Client: A glutamate sits among leucines, isoleucines and glutamines on the helices of my target, archaeal prefoldin subunit beta. What should a nanobody offer that site?

Target sequence: MSSNQQIPPLVQEQLAKLQQTQQNLQSILAQKQQLEFDKLETEKALEELQKANDDDMVFKHAGTILIKSNKKDLIEELDEKKELAKTKASLLTKQEERLKITLKEGETKIQEMIKNQSVAGTQQPQHDEPRK

Starting nanobody: EVQLVESGGGVVQPGGSLRLSCAASGFTGNFLLAYWYRQAAGIERELIASIGLAGTTKYVDSVKGRFTISRDNSENTMYLQMNSLRAEDTGLYYCTAFANPNVPGPSKIELYWGQGTLVTVSS

Here is the predicted structure of the unmutated complex.
């Protein structure tokens, strides 16, 4: 046997679902990593703003340019961003937990299918009980 | 093309340790489910350990507590740490893995096998 062409279509479907679930989990983990980075930047900005005087010139990024703002408005905006990040982090963590459970269940199901089948050259072709 | 290459087999005394490696190449991303099998002379190939991408591991009873399967996705490599080796652990050790080969267009996930690495436990 030179390849895995003997994998049944039902097992192939379960493997494809496992791979899709894996890809979804990797996407969630990437979003969590980016969110953590954004939270650290927001916290640093709030920390520096607390040190500024109320009438100091402050600016915020708008894409590739800077836009003039003021300390009070920017603190309020960053506090709101921080609260949204907390909510999003909670949702991402719940999604991660669900995907890990789905992966574990799918992996177990496929392992049981393989154990109960003689695929990929682990069983010789026989039509009835062997004379052994 | 996908290749699995085992290494780390050798001769060891009872009670000793070996670490097997399975280096995988020729696919994009990471392998999915992966396994170690062993085959002693005159015996059918036996599944001994499995690992999933989520880190789910399973072992047959005869190796629980002595063997540890692990993976390093940055290296696309799977390992089997074998401790407290016994004479009955002697055999040819194979790695297997489900993976999606690196070819254009939609491709099916396939099961790949290594060539095996020999472990001999003897005085």
């Amino acid at each position: 046997m030179s390849s895995n062409q003997q994998i049944p279509p039902l097992v192939q479907e379960q493997l494809a679902k496992l791979q899709q679930t894996q890809q979804n989990l990797q996407s969630i983990l990437a979003q969590k990593q980016q969110l953590e980075f954004d939270k650290l930047e927001t916290e640093k900005a709030l920390e520096e703003l607390q040190k500024a005087n109320d009438d100091d010139m402050v600016f915020k990024h708008a894409g590739t340019i800077l836009i003039k703002s003021n300390k009070k408005d920017l603190i309020e905006e960053l506090d709101e961003k921080k609260e949204l990040a907390k909510t999003k982090a909670s949702l991402l963590t719940k999604q991660e937990e669900r995907l890990k459970i789905t992966l574990k269940e799918g992996e177990t199901k496929i392992q049981e299918m393989i154990k109960n089948q003689s695929v990929a050259g682990t069983q010789q072709p026989q039509h009835d009980e062997p004379r052994k | 093309e996908v290749q699995l290459v085992e290494s780390g087999g050798g001769v060891v005394q009872p009670g000793g340790s070996l670490r097997l490696s399975c280096a995988a190449s020729g696919f994009t991303g990471n392998f999915l489910l992966a396994y170690w099998y062993r085959q002693a002379a005159g015996i059918e190939r036996e599944l001994i350990a499995s690992i999933g991408l989520a880190g789910t591991t399973k072992y047959v009873d005869s190796v629980k507590g002595r063997f540890t399967i692990s993976r390093d996705n940055s290296e696309n490599t799977m390992y089997l740490q074998m401790n407290s080796l016994r004479a009955e652990d002697t055999g040819l050790y194979y790695c297997t893995a489900f993976a999606n080969p690196n070819v254009p267009g939609p491709s099916k996930i396939e099961l790949y096998w290594g060539q095996g690495t020999l472990v001999t436990v003897s005085s």

Consultant: At the start, binder CDR2 hydrogen-bonds to that glutamate, target Glu107, and to target Gln111. CDR1 covers target Leu18 and Ile114, while CDR3 lies over target Leu15. All structures and binding effects here are computed from a model's assessment of the interface, not measured.

Client: The first trial makes the binder substitutions L33M/L53I. Leu33 rests on target Leu18, Glu107 and Ile110; Leu53 touches target Gln22 and shares a backbone hydrogen bond with Glu107.

Consultant: The pair is predicted to improve binding and becomes the running best. Those contacts persist, Ile53 adds target Leu18, and binder Thr56 gains a backbone hydrogen bond with target Glu107. The reshaped hydrophobic side chains may seat CDR2 better, though neither can be credited alone.

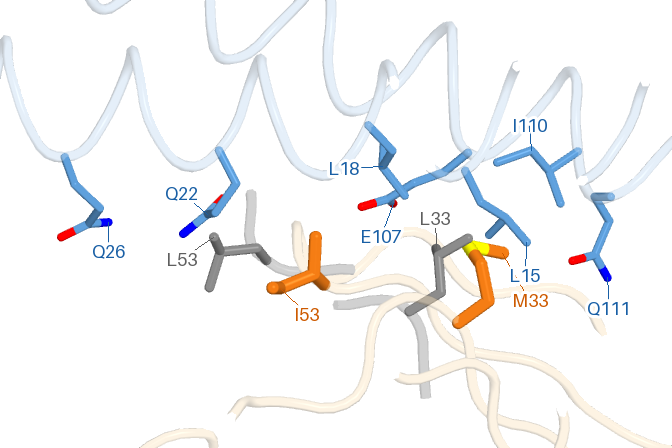
L33M/L53I near target Leu18, Gln22 and Glu107, with old side chains gray, new ones orange and target residues blue. Here and below, any dashes link polar atoms that lie close in one sampled model; only those that persist from model to model count as bonds in the text.

Client: What about A54T/I109L? Ala54 meets target Leu103 and Glu107, and Ile109 meets target Gln12 and Leu15.

Consultant: That design ranks lower. Leu109 adds target Gln19, but the pose shifts and binder positions 54 and 56 lose their hydrogen bonds to target Glu107. Branched threonine may crowd a spot that suits alanine.

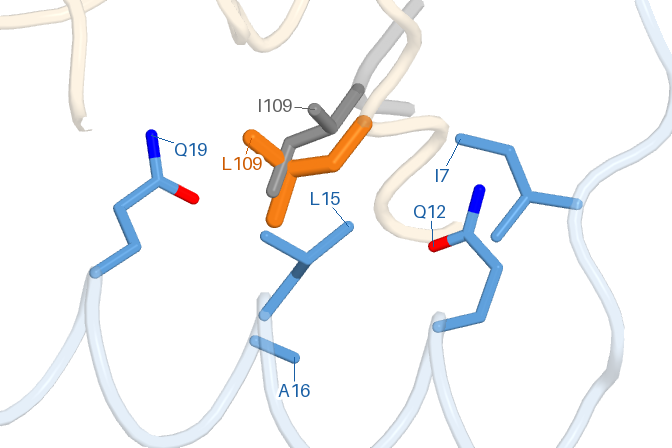
I109L beside target Gln12, Leu15 and Gln19.

Client: And I53Y/N100Y/S107Y/I109L? Ile53 contacts target Leu18, Gln22 and Glu107. Binder Asn100 grazes target Gln19, Ser107 has no stable partner, and Ile109 meets target Gln12 and Leu15.

Consultant: These are predicted to destabilize the complex severely. The nanobody cannot be placed reliably, so there are no new contacts to read. Three added aromatic rings may be too bulky.

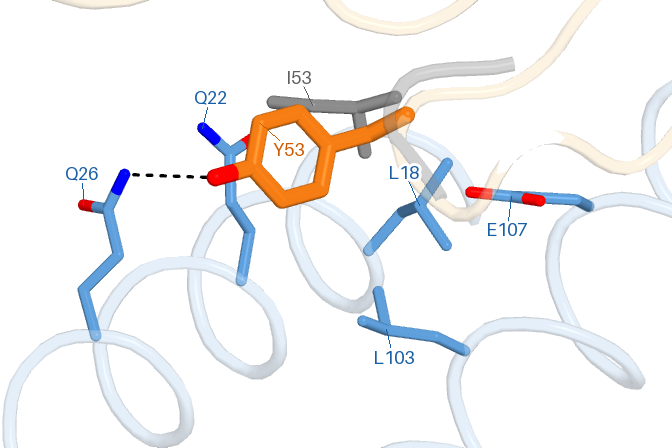
I53Y with target Leu18, Gln22, Leu103 and Glu107.

Client: In L32R/L111Y, Leu32 starts against target Gln19 and Leu111 against target Ala120.

Consultant: Predicted binding is far weaker, with no trustworthy pose. A long, charged arginine may fit poorly where leucine lay, but the tyrosine could also be responsible.

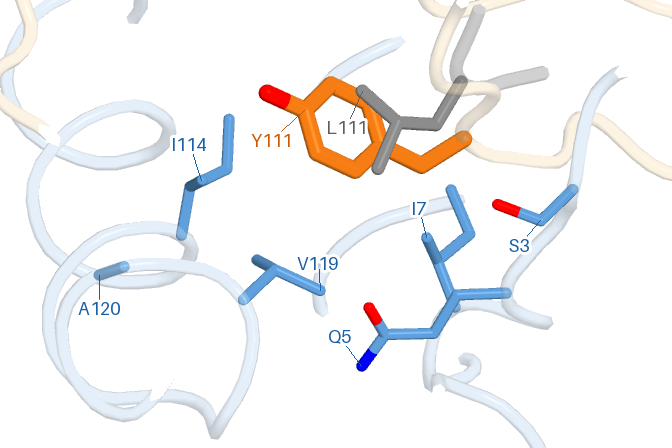
L111Y near target Gln5, Ile7 and Ala120.

Client: How does I53V/E110H fare? Ile53 lies on target Leu18 and Gln22 and bonds to Glu107; binder Glu110 touches target Ser2.

Consultant: It ranks about level, so the running best stays. In a shifted pose, Val53 adds packing on target Leu103 and Glu107, while His110 brushes target Ser3. Losses elsewhere, including binder Ser50's hydrogen bond to target Gln111, may cancel the gains.

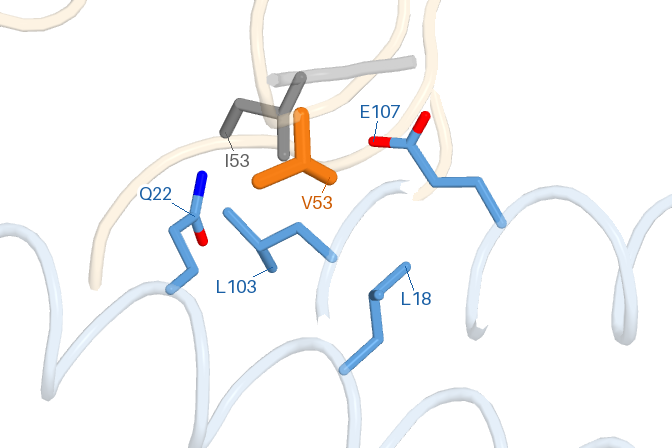
I53V among target Leu18, Gln22, Leu103 and Glu107.

Client: Take G55P/T56N/L111T/Y112H. Gly55 skims target Glu107, which Thr56 holds through backbone and side-chain hydrogen bonds. Leu111 touches target Ala120, and Tyr112 grazes target Met1 and Ser2.

Consultant: This set is expected to hurt. Pro55 and Asn56 leave target Glu107, with Asn56 resting on target Lys104 instead. Thr111 moves to target Gln5 and Ile7, and His112 skims target Ser3. Losing the glutamate's hydrogen bonds is a plausible cause.

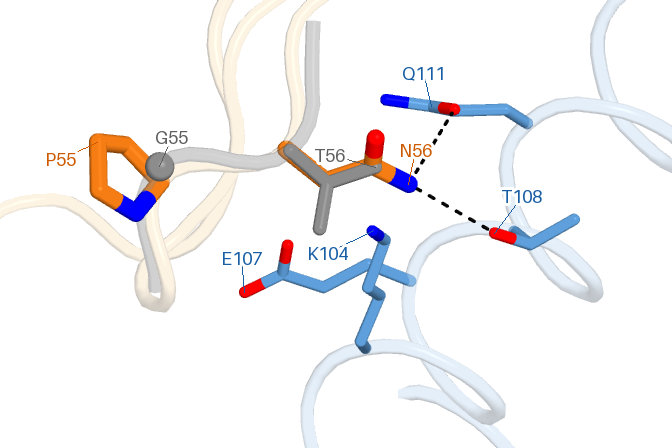
G55P/T56N beside target Lys104, Glu107 and Gln111.

Client: What of L32Q/A54H? Leu32 touches target Gln19; Ala54 sits on target Leu103 and has a backbone bond with Glu107.

Consultant: It ranks far lower, and no dependable arrangement emerges. Histidine may overfill alanine's space, consistent with the earlier threonine, though neither substitution comes alone.

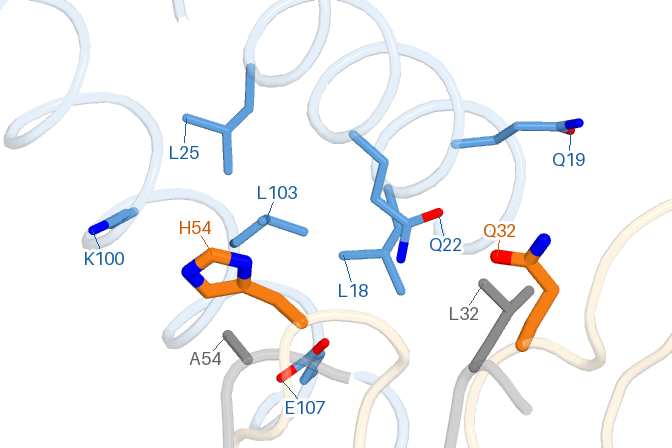
L32Q/A54H with target Gln19, Gln22, Leu103 and Glu107.

Client: K58S/L111E replaces Lys58, which leans on target Gln111, and binder Leu111, on target Ala120.

Consultant: Together they are predicted to stabilize the complex, and both carry forward. Ser58 only brushes target Gln111, binder Glu111 settles on target Ile7, and binder Leu47 gains target Lys115, though Ile53 loses target Leu18. Removing a positive charge near that target lysine may ease the approach.

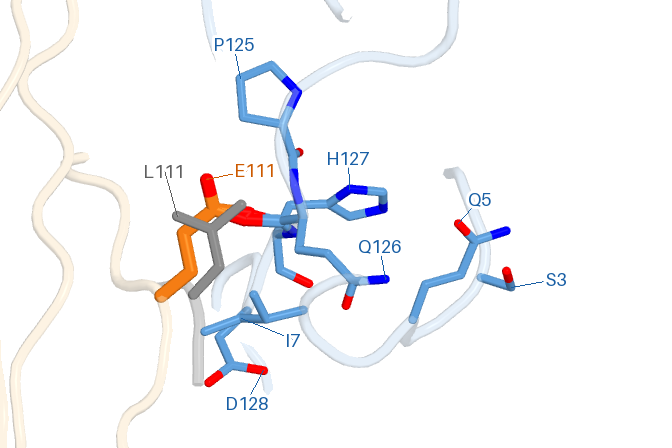
L111E near target Ser3, Gln5 and Ile7.

Client: Then comes I109L/Y112G. Ile109 now covers target Leu15 and Gln19, while Tyr112 has no lasting contact.

Consultant: The pair is predicted to impair binding. The pose moves, Leu109 disengages, and binder Leu47 loses target Lys115. Isoleucine's shape may matter, but leucine kept its contacts in the second trial, so glycine may instead be loosening the loop.

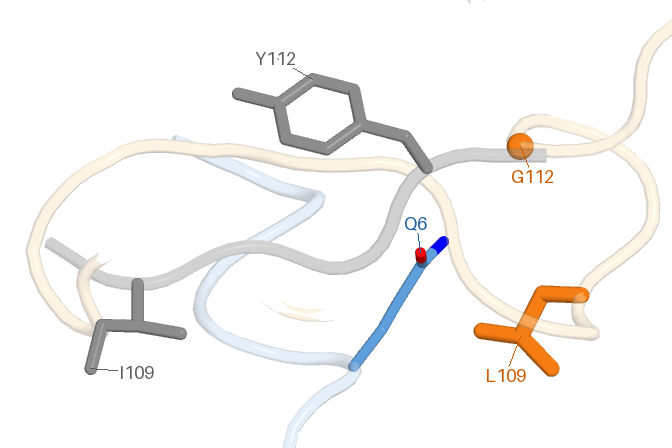
I109L/Y112G with target Gln6, the old binder overlaid on the new pose.

Client: In F31I/A34M/Y35F/V103A, Phe31 and Ala34 lack stable target contacts, Tyr35 rests on target Ile114, and Val103 grazes target Gln19 and Gln23.

Consultant: This design is predicted to bind more tightly and becomes the running best. Phe35 keeps target Ile114, the other three make no sustained contact, and binder Tyr59 gains a backbone hydrogen bond with target Lys115. The hydroxyl at position 35 seems dispensable, but the substituted residues' contacts do not explain the gain.

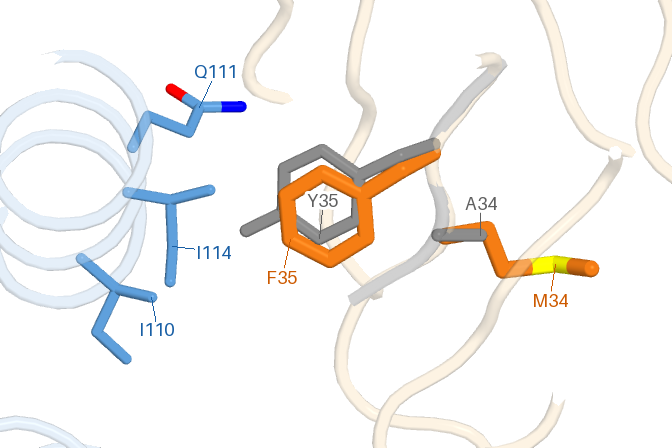
A34M/Y35F near target Ile110, Gln111 and Ile114.

Client: N102D/P104G changes two CDR3 residues with no regular hold on the target. Does it matter?

Consultant: Predicted binding is essentially unchanged, and neither is kept. Binder Asn30 gains a hydrogen bond to target Gln19, but both new residues stay unengaged, which probably explains the tolerance.

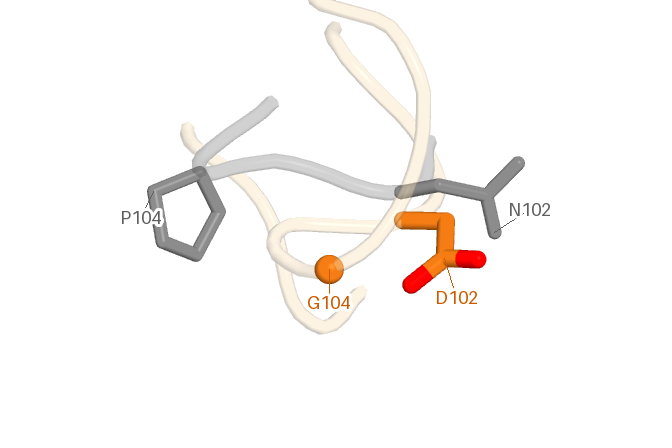
N102D/P104G, the old binder overlaid on the new pose, with no target residue near enough to draw.

Client: And G52T/T56M? Gly52 lightly touches target Glu107 and Gln111, and Thr56 hydrogen-bonds to both.

Consultant: That is expected to hurt badly. Thr52 gains a hydrogen bond to target Glu107, but binder positions 53 and 56 lose theirs, and Met56 turns to target Lys104. Methionine lacks threonine's hydroxyl, and extra bulk at position 52 may displace its neighbors.

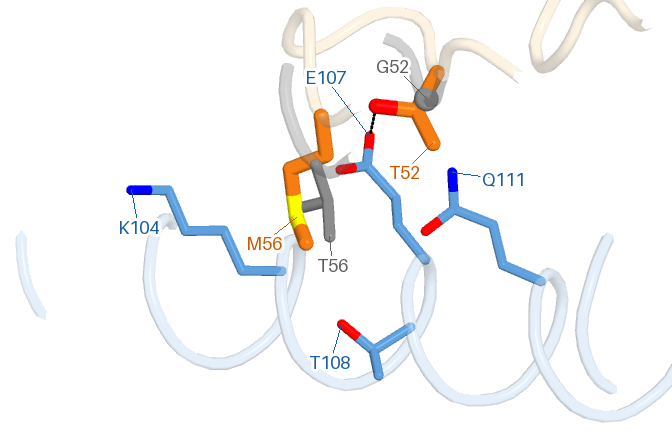
G52T/T56M beside target Lys104, Glu107 and Gln111.

Client: For L32Y/G55R, Leu32 now lies on target Leu15 and Gln19, and Gly55 skims target Glu107.

Consultant: The ranking hardly moves, so the running best stands. Tyr32 spreads over target Leu18, Gln19 and Gln22, apparently trading one packing surface for another. Arg55 only grazes target Glu107, forming no salt bridge despite the opposite charge.

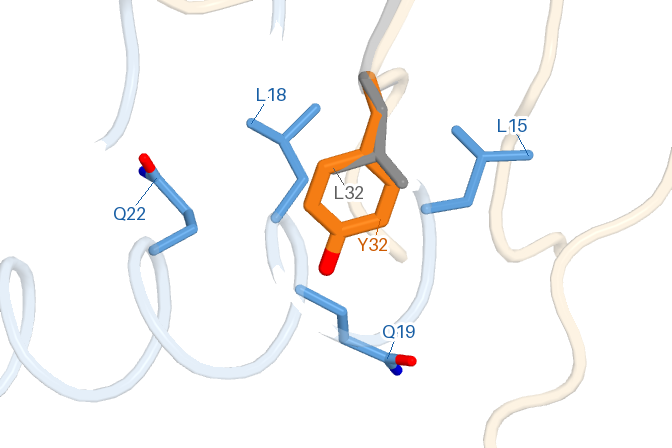
L32Y against target Leu15, Leu18, Gln19 and Gln22.

Client: L32Q/E111T changes that same leucine, plus Glu111, which rests on target Ile7.

Consultant: The result is predicted to bind more weakly. Both new residues make only glancing contacts, and binder Met33 loses target Leu18. Polar glutamine probably covers this partly hydrophobic patch less well than leucine or tyrosine.

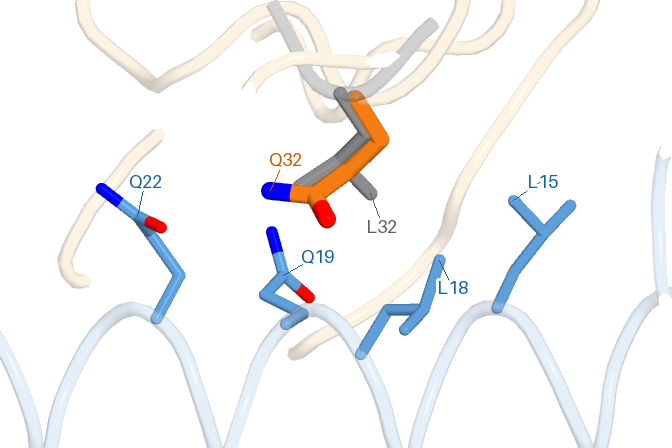
L32Q beside target Leu15, Leu18, Gln19 and Gln22.

Client: What happens with S58D/G105L? Ser58 now sits against target Gln111, and Gly105 has no consistent partner.

Consultant: The predicted effect is neutral, and neither carries forward. Asp58 keeps that contact and adds a salt bridge to target Lys115, while Leu105 stays unengaged. The cost of stripping water from the charges may offset their attraction.

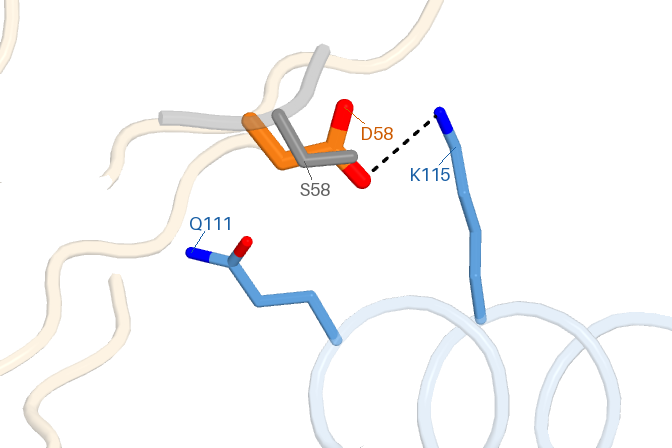
S58D with target Gln111 and Lys115.

Client: Consider L32Q/S50Y/T57K/Y112R. Leu32 covers target Leu15 and Gln19. Ser50 hydrogen-bonds to target Gln111, which Thr57 brushes, and Tyr112 grazes target Met1 and Ser2.

Consultant: It ranks far lower, without a credible pose. Tyrosine may not fit in serine's place, and every design with Gln32 has fallen, but the four effects cannot be separated.

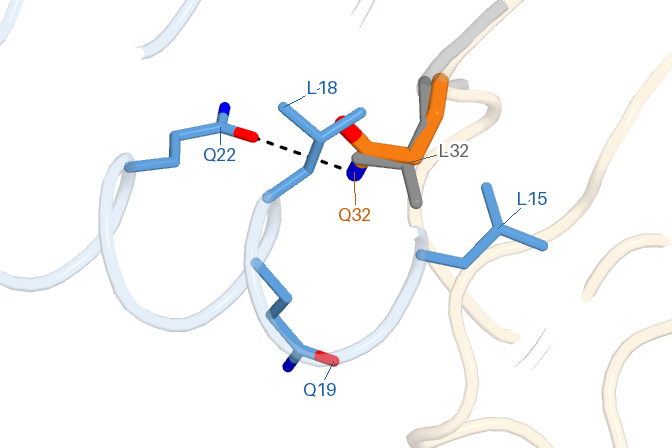
L32Q near target Leu15, Leu18, Gln19 and Gln22.

Client: Which design is best overall?

Consultant: The one carrying F31I/L33M/A34M/Y35F/L53I/K58S/V103A/L111E. It ranks far higher than the start, with moderate confidence in its predicted interface.

Final nanobody: EVQLVESGGGVVQPGGSLRLSCAASGFTGNILMMFWYRQAAGIERELIASIGIAGTTSYVDSVKGRFTISRDNSENTMYLQMNSLRAEDTGLYYCTAFANPNAPGPSKIEEYWGQGTLVTVSS

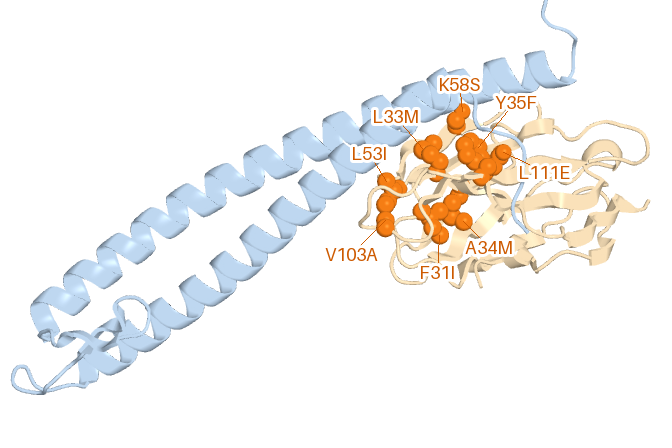
The final complex, target pale blue and binder pale orange, with side chains that differ from the start as orange spheres.

Client: So what does this target want from a binder?

Consultant: The predictions favor a compact CDR2 that hydrogen-bonds to target Glu107 and Gln111. On the binder, that means hydroxyls at Ser50 and Thr56, small residues at Gly52 and Ala54, and an aliphatic side chain such as isoleucine or valine at 53.

Around it, they favor hydrophobic cover: binder Met33 on target Leu18 and Ile110, binder Phe35 and Phe98 on target Ile114, and binder Ile109 on target Leu15, with leucine or tyrosine at 32. Serine or aspartate suits binder position 58, alongside glutamate at 111.

They disfavor bulk at binder positions 50, 52 and 54, glutamine at 32, and replacing Thr56, while an added salt bridge need not help. Since every trial combines substitutions, each of these preferences remains an inference.